The target is an invasion-associated protein from Mycobacteriaceae.

Target sequence: MIRRAGSQMGVPYSWGGGSLQGPSKGVDSGANTVGFDCSGLVRYAFAGVGVLIPRFSGDQYNAGRHVPPAEAKRGDLIFYGPGGGQHVTLYLGNGQMLEASGSAGKVTVSPVRKAGMTPFVTRIIEY

Starting nanobody, numbered sequentially along the chain like the target: QVQLQESGGGLVQAGGSLRLSCAVSGSFSSIIDTDWYRQAPGKQRELVASLHHSGSTAYADSVKGRFTITRDNAKNTVYLQMNSLKPEDTAVYYCHADVSDRRRPGSETDYWGQGTQVTVSS

Computed backbone of the complex, before any changes:
Amino acid sequence: MIRRAGSQMGVPYSWGGGSLQGPSKGVDSGANTVGFDCSGLVRYAFAGVGVLIPRFSGDQYNAGRHVPPAEAKRGDLIFYGPGGGQHVTLYLGNGQMLEASGSAGKVTVSPVRKAGMTPFVTRIIEY
Amino acid sequence: QVQLQESGGGLVQAGGSLRLSCAVSGSFSSIIDTDWYRQAPGKQRELVASLHHSGSTAYADSVKGRFTITRDNAKNTVYLQMNSLKPEDTAVYYCHADVSDRRRPGSETDYWGQGTQVTVSS
């Protein structure tokens, strides 16, 4: 699923965008942009391995096992804001994460940010 | 504020069908996703079916081929057609909506209905 999400590098950020099949038009500010928002990208990635996770990042936070950030592994989900409701990213290992970033305007790889991070990462797939 | 009202639940024999309805009302800008969850006694709530505003649908493996989620935009109503029901489908079914939090990227507000009981007898 990480390779599937990584194939979307450079795809525009679109609020409410992202279907299980690929980028889509969003809603409101994203209505004219084909792309992904943060939770849409992650959901698209997991669909590639036959795993259905919720659309709302706050529900994604609770869709797997909570793991301390120090024990995070490649493929874990990193969340931001109260209850994970503000942002979600896909951990790549080595302090890097893949995200649909509103500030960058696109799907990109970023260093893991600690500010605003939830107390746990979420492991959807055990390996 | 968004209100979700489920209807259509009840008691049905195995092999039977039910159609659940979720009427969406209130003041909101845009709905990103409308979903059905279910929760059986003593179990965690699970996502059953999902409908993205683009028309894309998704289903839990346990219900694929038997359940269909659809939307009537004129009525602001989402339906879950449940066919070939099994005793294992017995649960409270909840409608859920993921609603755009105005213009704030990465921020959503979700809303839940009060649930409707589906009981499948063998």

Every structure here, and every gain, loss or tie, is computed rather than measured.

## Mutant 1: I32L and A58Y

Problem: With the starting nanobody as the reference, does I32L with A58Y lower predicted binding?

Solution: Yes, it drops steeply, and the mutant cannot be placed reliably on the target. In the reference, Ile32 in CDR1 rests against the target's Trp15, Gly16 and Arg55, and Ala58 in CDR2 against its Leu20 and Leu52. Tyrosine may be too bulky there, or leucine's different branching may fit poorly; the pair cannot tell us which.

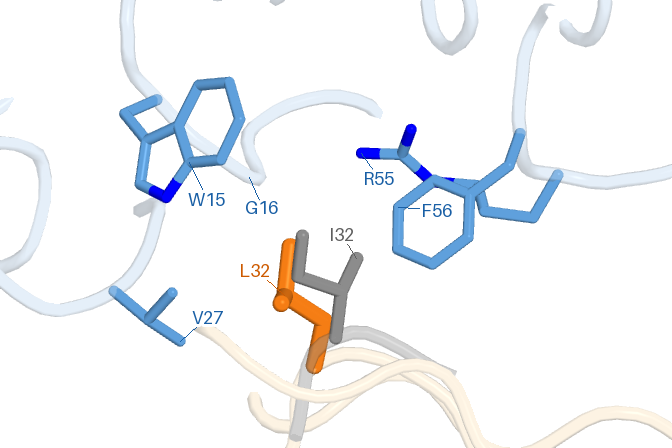
I32L near Trp15, Gly16 and Arg55, with the old side chain gray, the new one orange and target residues blue. Each close-up shows one of several predicted models, with close polar atoms joined by dashes; the text goes by what most predictions agree on, which may be fewer bonds.

## Mutant 2: P105S

Problem: How does P105S compare with the reference?

Solution: It probably matches it. Pro105 in CDR3 has no lasting target contact, and serine only grazes the target's Gln86, so the interface seems to depend little on either.

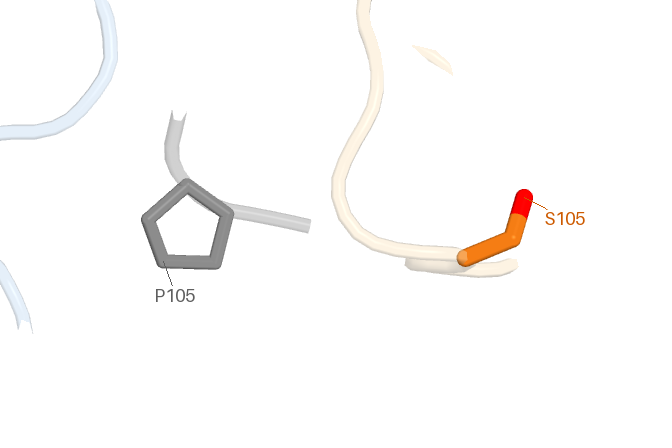
P105S, with the old binder overlaid on the new pose and no target residue near enough to draw.

## Mutant 3: R104K

Problem: Does R104K make a better binder?

Solution: No, it is predicted to be about the same. This CDR3 mutation keeps the positive charge, and neither side chain engages the target consistently. The binder's Ser29 loses its hydrogen bond to the target's Asp28, at no evident cost.

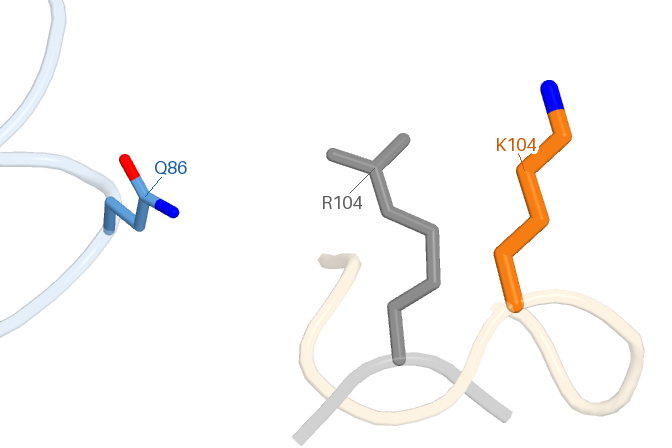
R104K with the target's Gln86.

## Mutant 4: Y59M and S100W

Problem: Is the computed effect of Y59M with S100W on affinity positive, negative or null?

Solution: Strongly negative, and no dependable pose emerges. Tyr59 in CDR2 only brushes the target's Leu52, whereas Ser100 in CDR3 hydrogen-bonds to its Trp15 and Asp28. A large indole replacing that small hydroxyl is the likelier cause, though the pair does not isolate it.

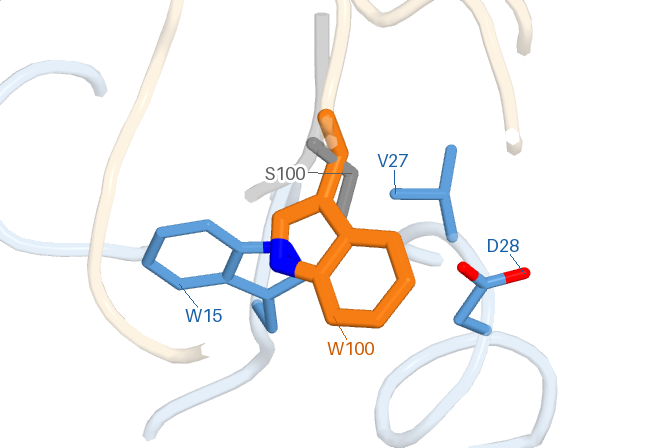
S100W beside the target's Trp15, Val27 and Asp28.

## Mutant 5: S54P and S100H

Problem: In which direction do S54P and S100H together shift affinity?

Solution: Downward; predicted affinity falls sharply, and the binding mode is uncertain. Histidine can form hydrogen bonds, but its ring may not fit where Ser100 does. Ser54 in CDR2 only skims the target's Ser19 and Ser24, yet proline restricts the backbone, so either mutation could be responsible.

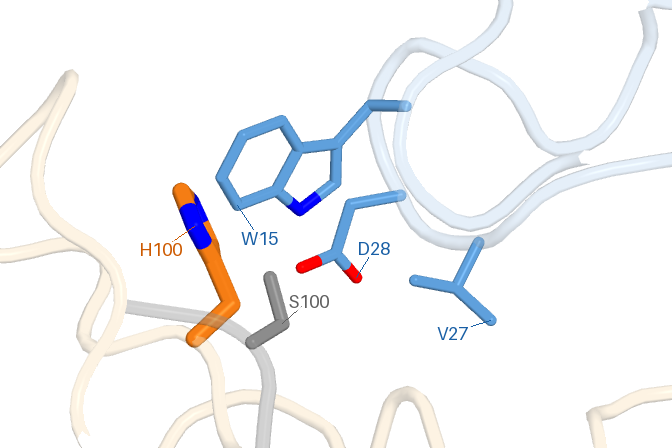
S100H beside the target's Trp15, Val27 and Asp28.

## Mutant 6: Y59K and G106K

Problem: Is the mutant carrying Y59K and G106K worse than the reference?

Solution: No, they are predicted to be comparable. Before and after, position 59 makes only glancing contact with the target's Leu52, as does CDR3 position 106 with its Trp15. Both seem peripheral enough to accept lysine. The binder's Ile32 also reaches the target's Val27, without evident benefit.

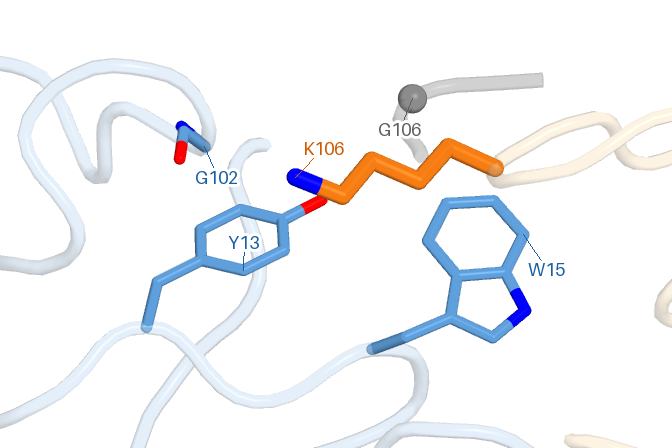
G106K near the target's Tyr13, Trp15 and Gly102, with the old binder overlaid on the new pose.

## Mutant 7: D33N

Problem: Judge D33N: does predicted binding drop?

Solution: No, it climbs greatly, and this mutant becomes the reference. Asp33 in CDR1 forms a salt bridge with the target's helical Arg43 and lies against its Arg55. Asparagine keeps only the Arg55 contact. The binder's Ile32 gains the target's Val27, but that also happens in mutant 6, so the contacts do not explain the gain. Perhaps burying a carboxylate here costs more in lost hydration than the salt bridge repays.

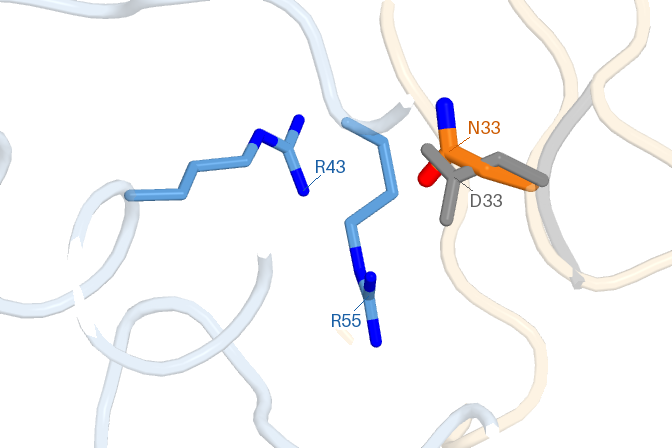
D33N with the target's Arg43 and Arg55.

## Mutant 8: D98Y

Problem: Evaluate D98Y against the reference, which now carries Asn33.

Solution: It probably underperforms. Asp98 in CDR3 sits against the target's Phe56, and tyrosine touches Arg55 as well. However, the binder loses hydrogen bonds from His52 to the target's Arg55 and from Ser29 to its Asp28. The ring may disturb Arg55, outweighing the added contact.

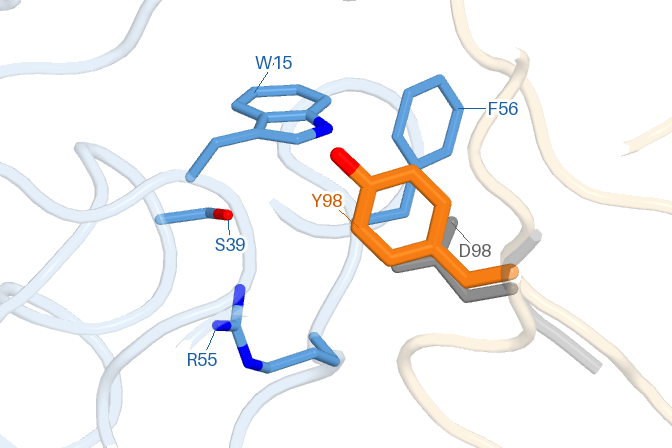
D98Y among the target's Trp15, Ser39, Arg55 and Phe56.

## Mutant 9: S107A and E108R

Problem: Do S107A and E108R together make a better binder?

Solution: Yes, the prediction improves, and both are carried forward. In CDR3, Glu108 lies against the target's Trp15 and Phe56 but near its negatively charged Asp37. Arginine keeps both aromatic contacts, forms a salt bridge with Asp37 and hydrogen-bonds to the target's Ser39, though it approaches the positive Arg55. Position 107 just grazes Trp15 either way. Charge reversal is the plausible cause, but it is not isolated, and several other contacts shift.

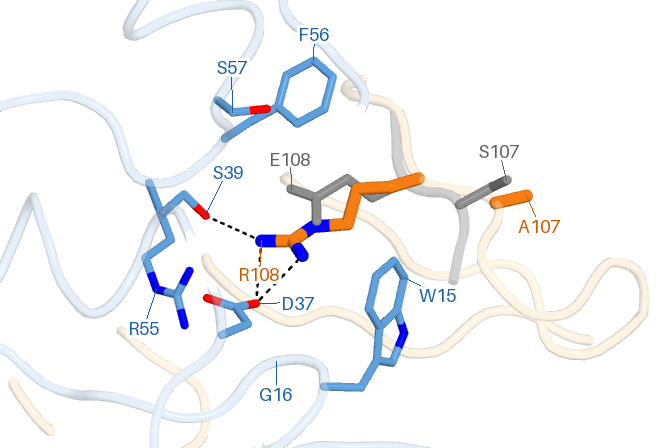
E108R and S107A near the target's Trp15, Asp37, Ser39, Arg55 and Phe56.

## Mutant 10: S56H and R108H

Problem: Is the predicted effect of S56H with R108H positive, negative or null?

Solution: Strongly negative. His108 still meets the target's Trp15 and Phe56, but a hydrogen bond replaces the Asp37 salt bridge and the Ser39 bond disappears. In CDR2, His56 trades serine's hydrogen bond to the target's Gln21 for one to its Ser19, while touching both. Shorter and mostly neutral, histidine probably substitutes poorly for arginine, though S56H may contribute.

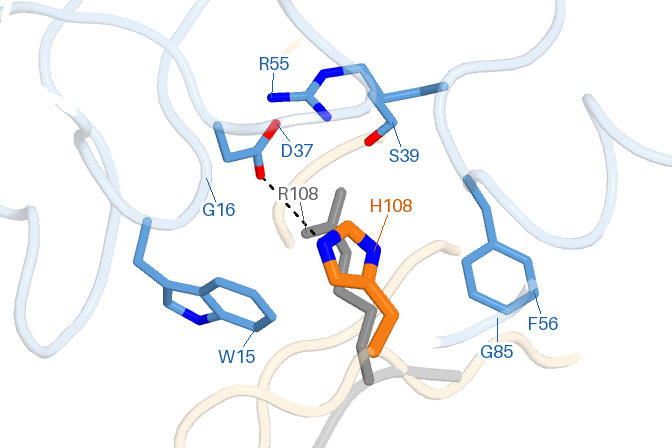
R108H near the target's Trp15, Asp37, Ser39 and Phe56.

## Mutant 11: S100Y

Problem: Predict which way S100Y shifts affinity.

Solution: Downward; affinity likely plunges, and the model finds no trustworthy pose. This time position 100 changes alone. Tyrosine keeps a hydroxyl but holds it much farther from the backbone. Together with mutants 4 and 5, this suggests that the space by the target's Trp15 and Asp28 suits a small polar group and excludes rings.

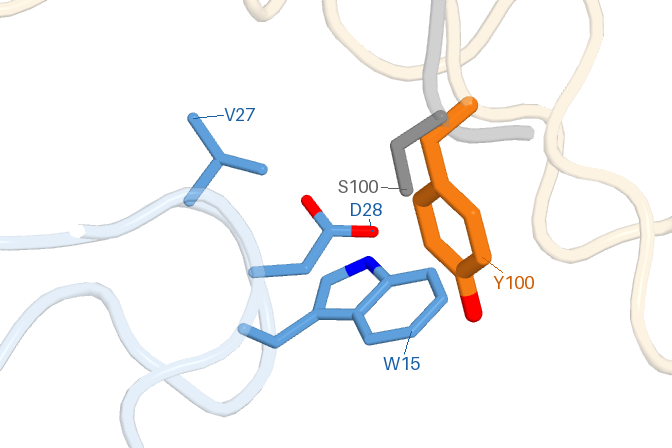
S100Y beside the target's Trp15, Val27 and Asp28.

## Mutant 12: H52S and T109Y

Problem: Is the mutant with H52S and T109Y worse than the reference?

Solution: No, the predictions are comparable. His52 in CDR2 hydrogen-bonds to the target's Arg55 and the backbone of its Gly16 and Gly18; serine keeps none of this. Tyr109 in CDR3 loses threonine's faint contact with the target's Phe56, and the binder's Ser56 releases the target's Gln21. The contacts do not explain why these losses are tolerated.

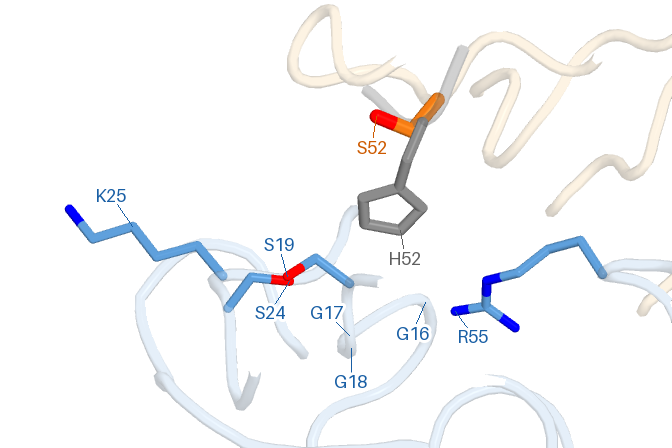
H52S near the target's Gly16, Gly18 and Arg55.

## Mutant 13: S30D

Problem: Judge S30D: does computed binding drop?

Solution: No, it holds roughly steady. Ser30 in CDR1 touches the target's Val27 and hydrogen-bonds to its Asp28. Aspartate keeps only the Val27 contact, and the binder's Ser100 no longer leans on the target's Trp15. The lost hydrogen bond may be worth little because water can replace it.

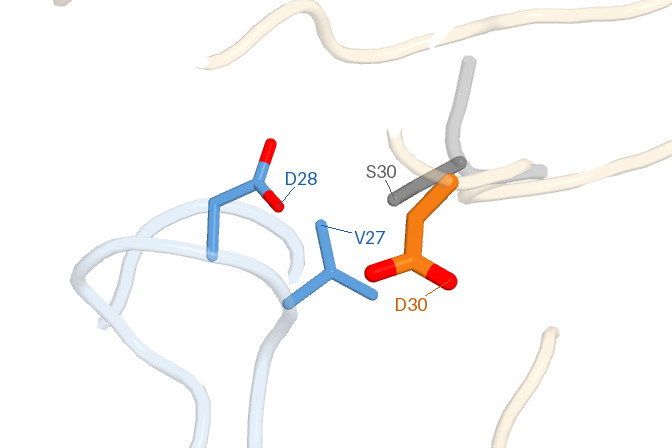
S30D with the target's Val27 and Asp28.

## Mutant 14: S54P

Problem: How does S54P alone compare with the reference?

Solution: It probably underperforms by a wide margin. Serine's slight contacts with the target's Ser19 and Ser24 vanish. Next door, the binder's His53 loses its hydrogen bond to the target's Lys25 backbone and its contact with Gly26, while Ser100 again eases off the target's Trp15. A new salt bridge from the binder's Arg102 to the target's Asp28 does not compensate. Proline likely reshapes CDR2, which may also contribute in mutant 5.

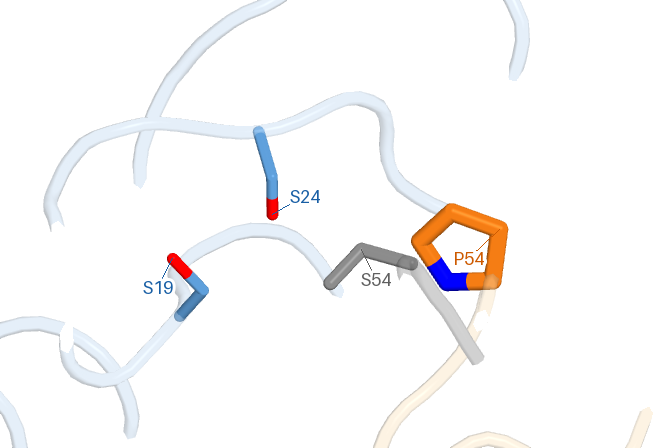
S54P near the target's Ser19 and Ser24.

## Mutant 15: A58G

Problem: Does A58G make a better binder?

Solution: Yes, it is predicted to, and the mutation is kept. Ala58 rests on the target's Leu52, whereas glycine only brushes Leu52 and Leu20. Its neighbors gain: the binder's framework Leu47 reaches the target's Pro54, and Ser56 contacts the target's Ser19 and hydrogen-bonds to its Leu20 backbone. Removing the methyl group may let this face settle closer, consistent with the poor showing of the mutant containing Tyr58.

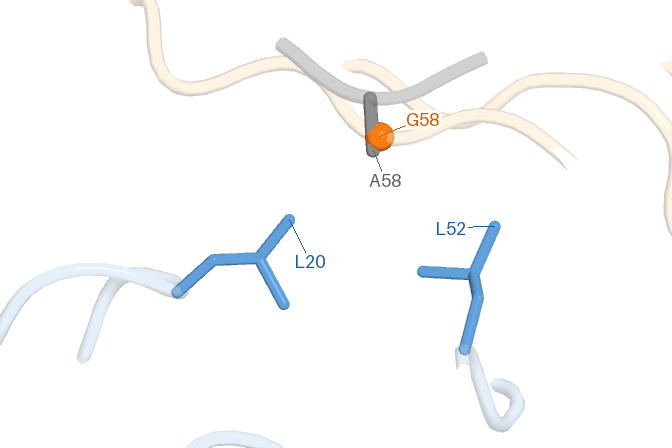
A58G with the target's Leu20 and Leu52.

## The resulting design

The best design carries D33N, A58G, S107A and E108R. It is predicted to bind far better than the starting nanobody, with a confidently modelled interface.

Final sequence: QVQLQESGGGLVQAGGSLRLSCAVSGSFSSIINTDWYRQAPGKQRELVASLHHSGSTGYADSVKGRFTITRDNAKNTVYLQMNSLKPEDTAVYYCHADVSDRRRPGARTDYWGQGTQVTVSS

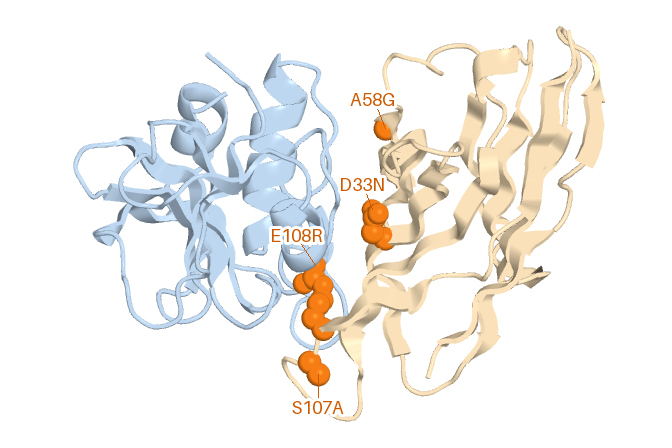
The final complex, with the target pale blue, the binder pale orange and side chains that differ from the start as orange spheres.

## What the target wants

The predictions favor a binder that surrounds the target's loop residues Trp15, Arg55 and Phe56. In CDR3, they prefer a small hydrogen-bonding serine at 100, between the target's Trp15 and Asp28. At 108 they appear to prefer a long, positive arginine that lies along the aromatic rings and reaches the target's Asp37. Aspartate suits 98 better than tyrosine does.

In CDR1, neutral asparagine at 33 is favored over aspartate, despite the target's nearby arginines, and Ile32 supplies nonpolar contact. In CDR2, glycine at 58 and serine at 54 seem to let Ser56 and His53 bond to the target's backbone, while framework Leu47 covers the target's Leu52, Ile53 and Pro54.

The predictions argue against rings at binder position 100, proline at 54 and, less certainly, bulk at 58. Positions 30, 104 and 105 accept the single mutations tried, as do 52, 59, 106 and 109 in paired mutants, without a predicted gain.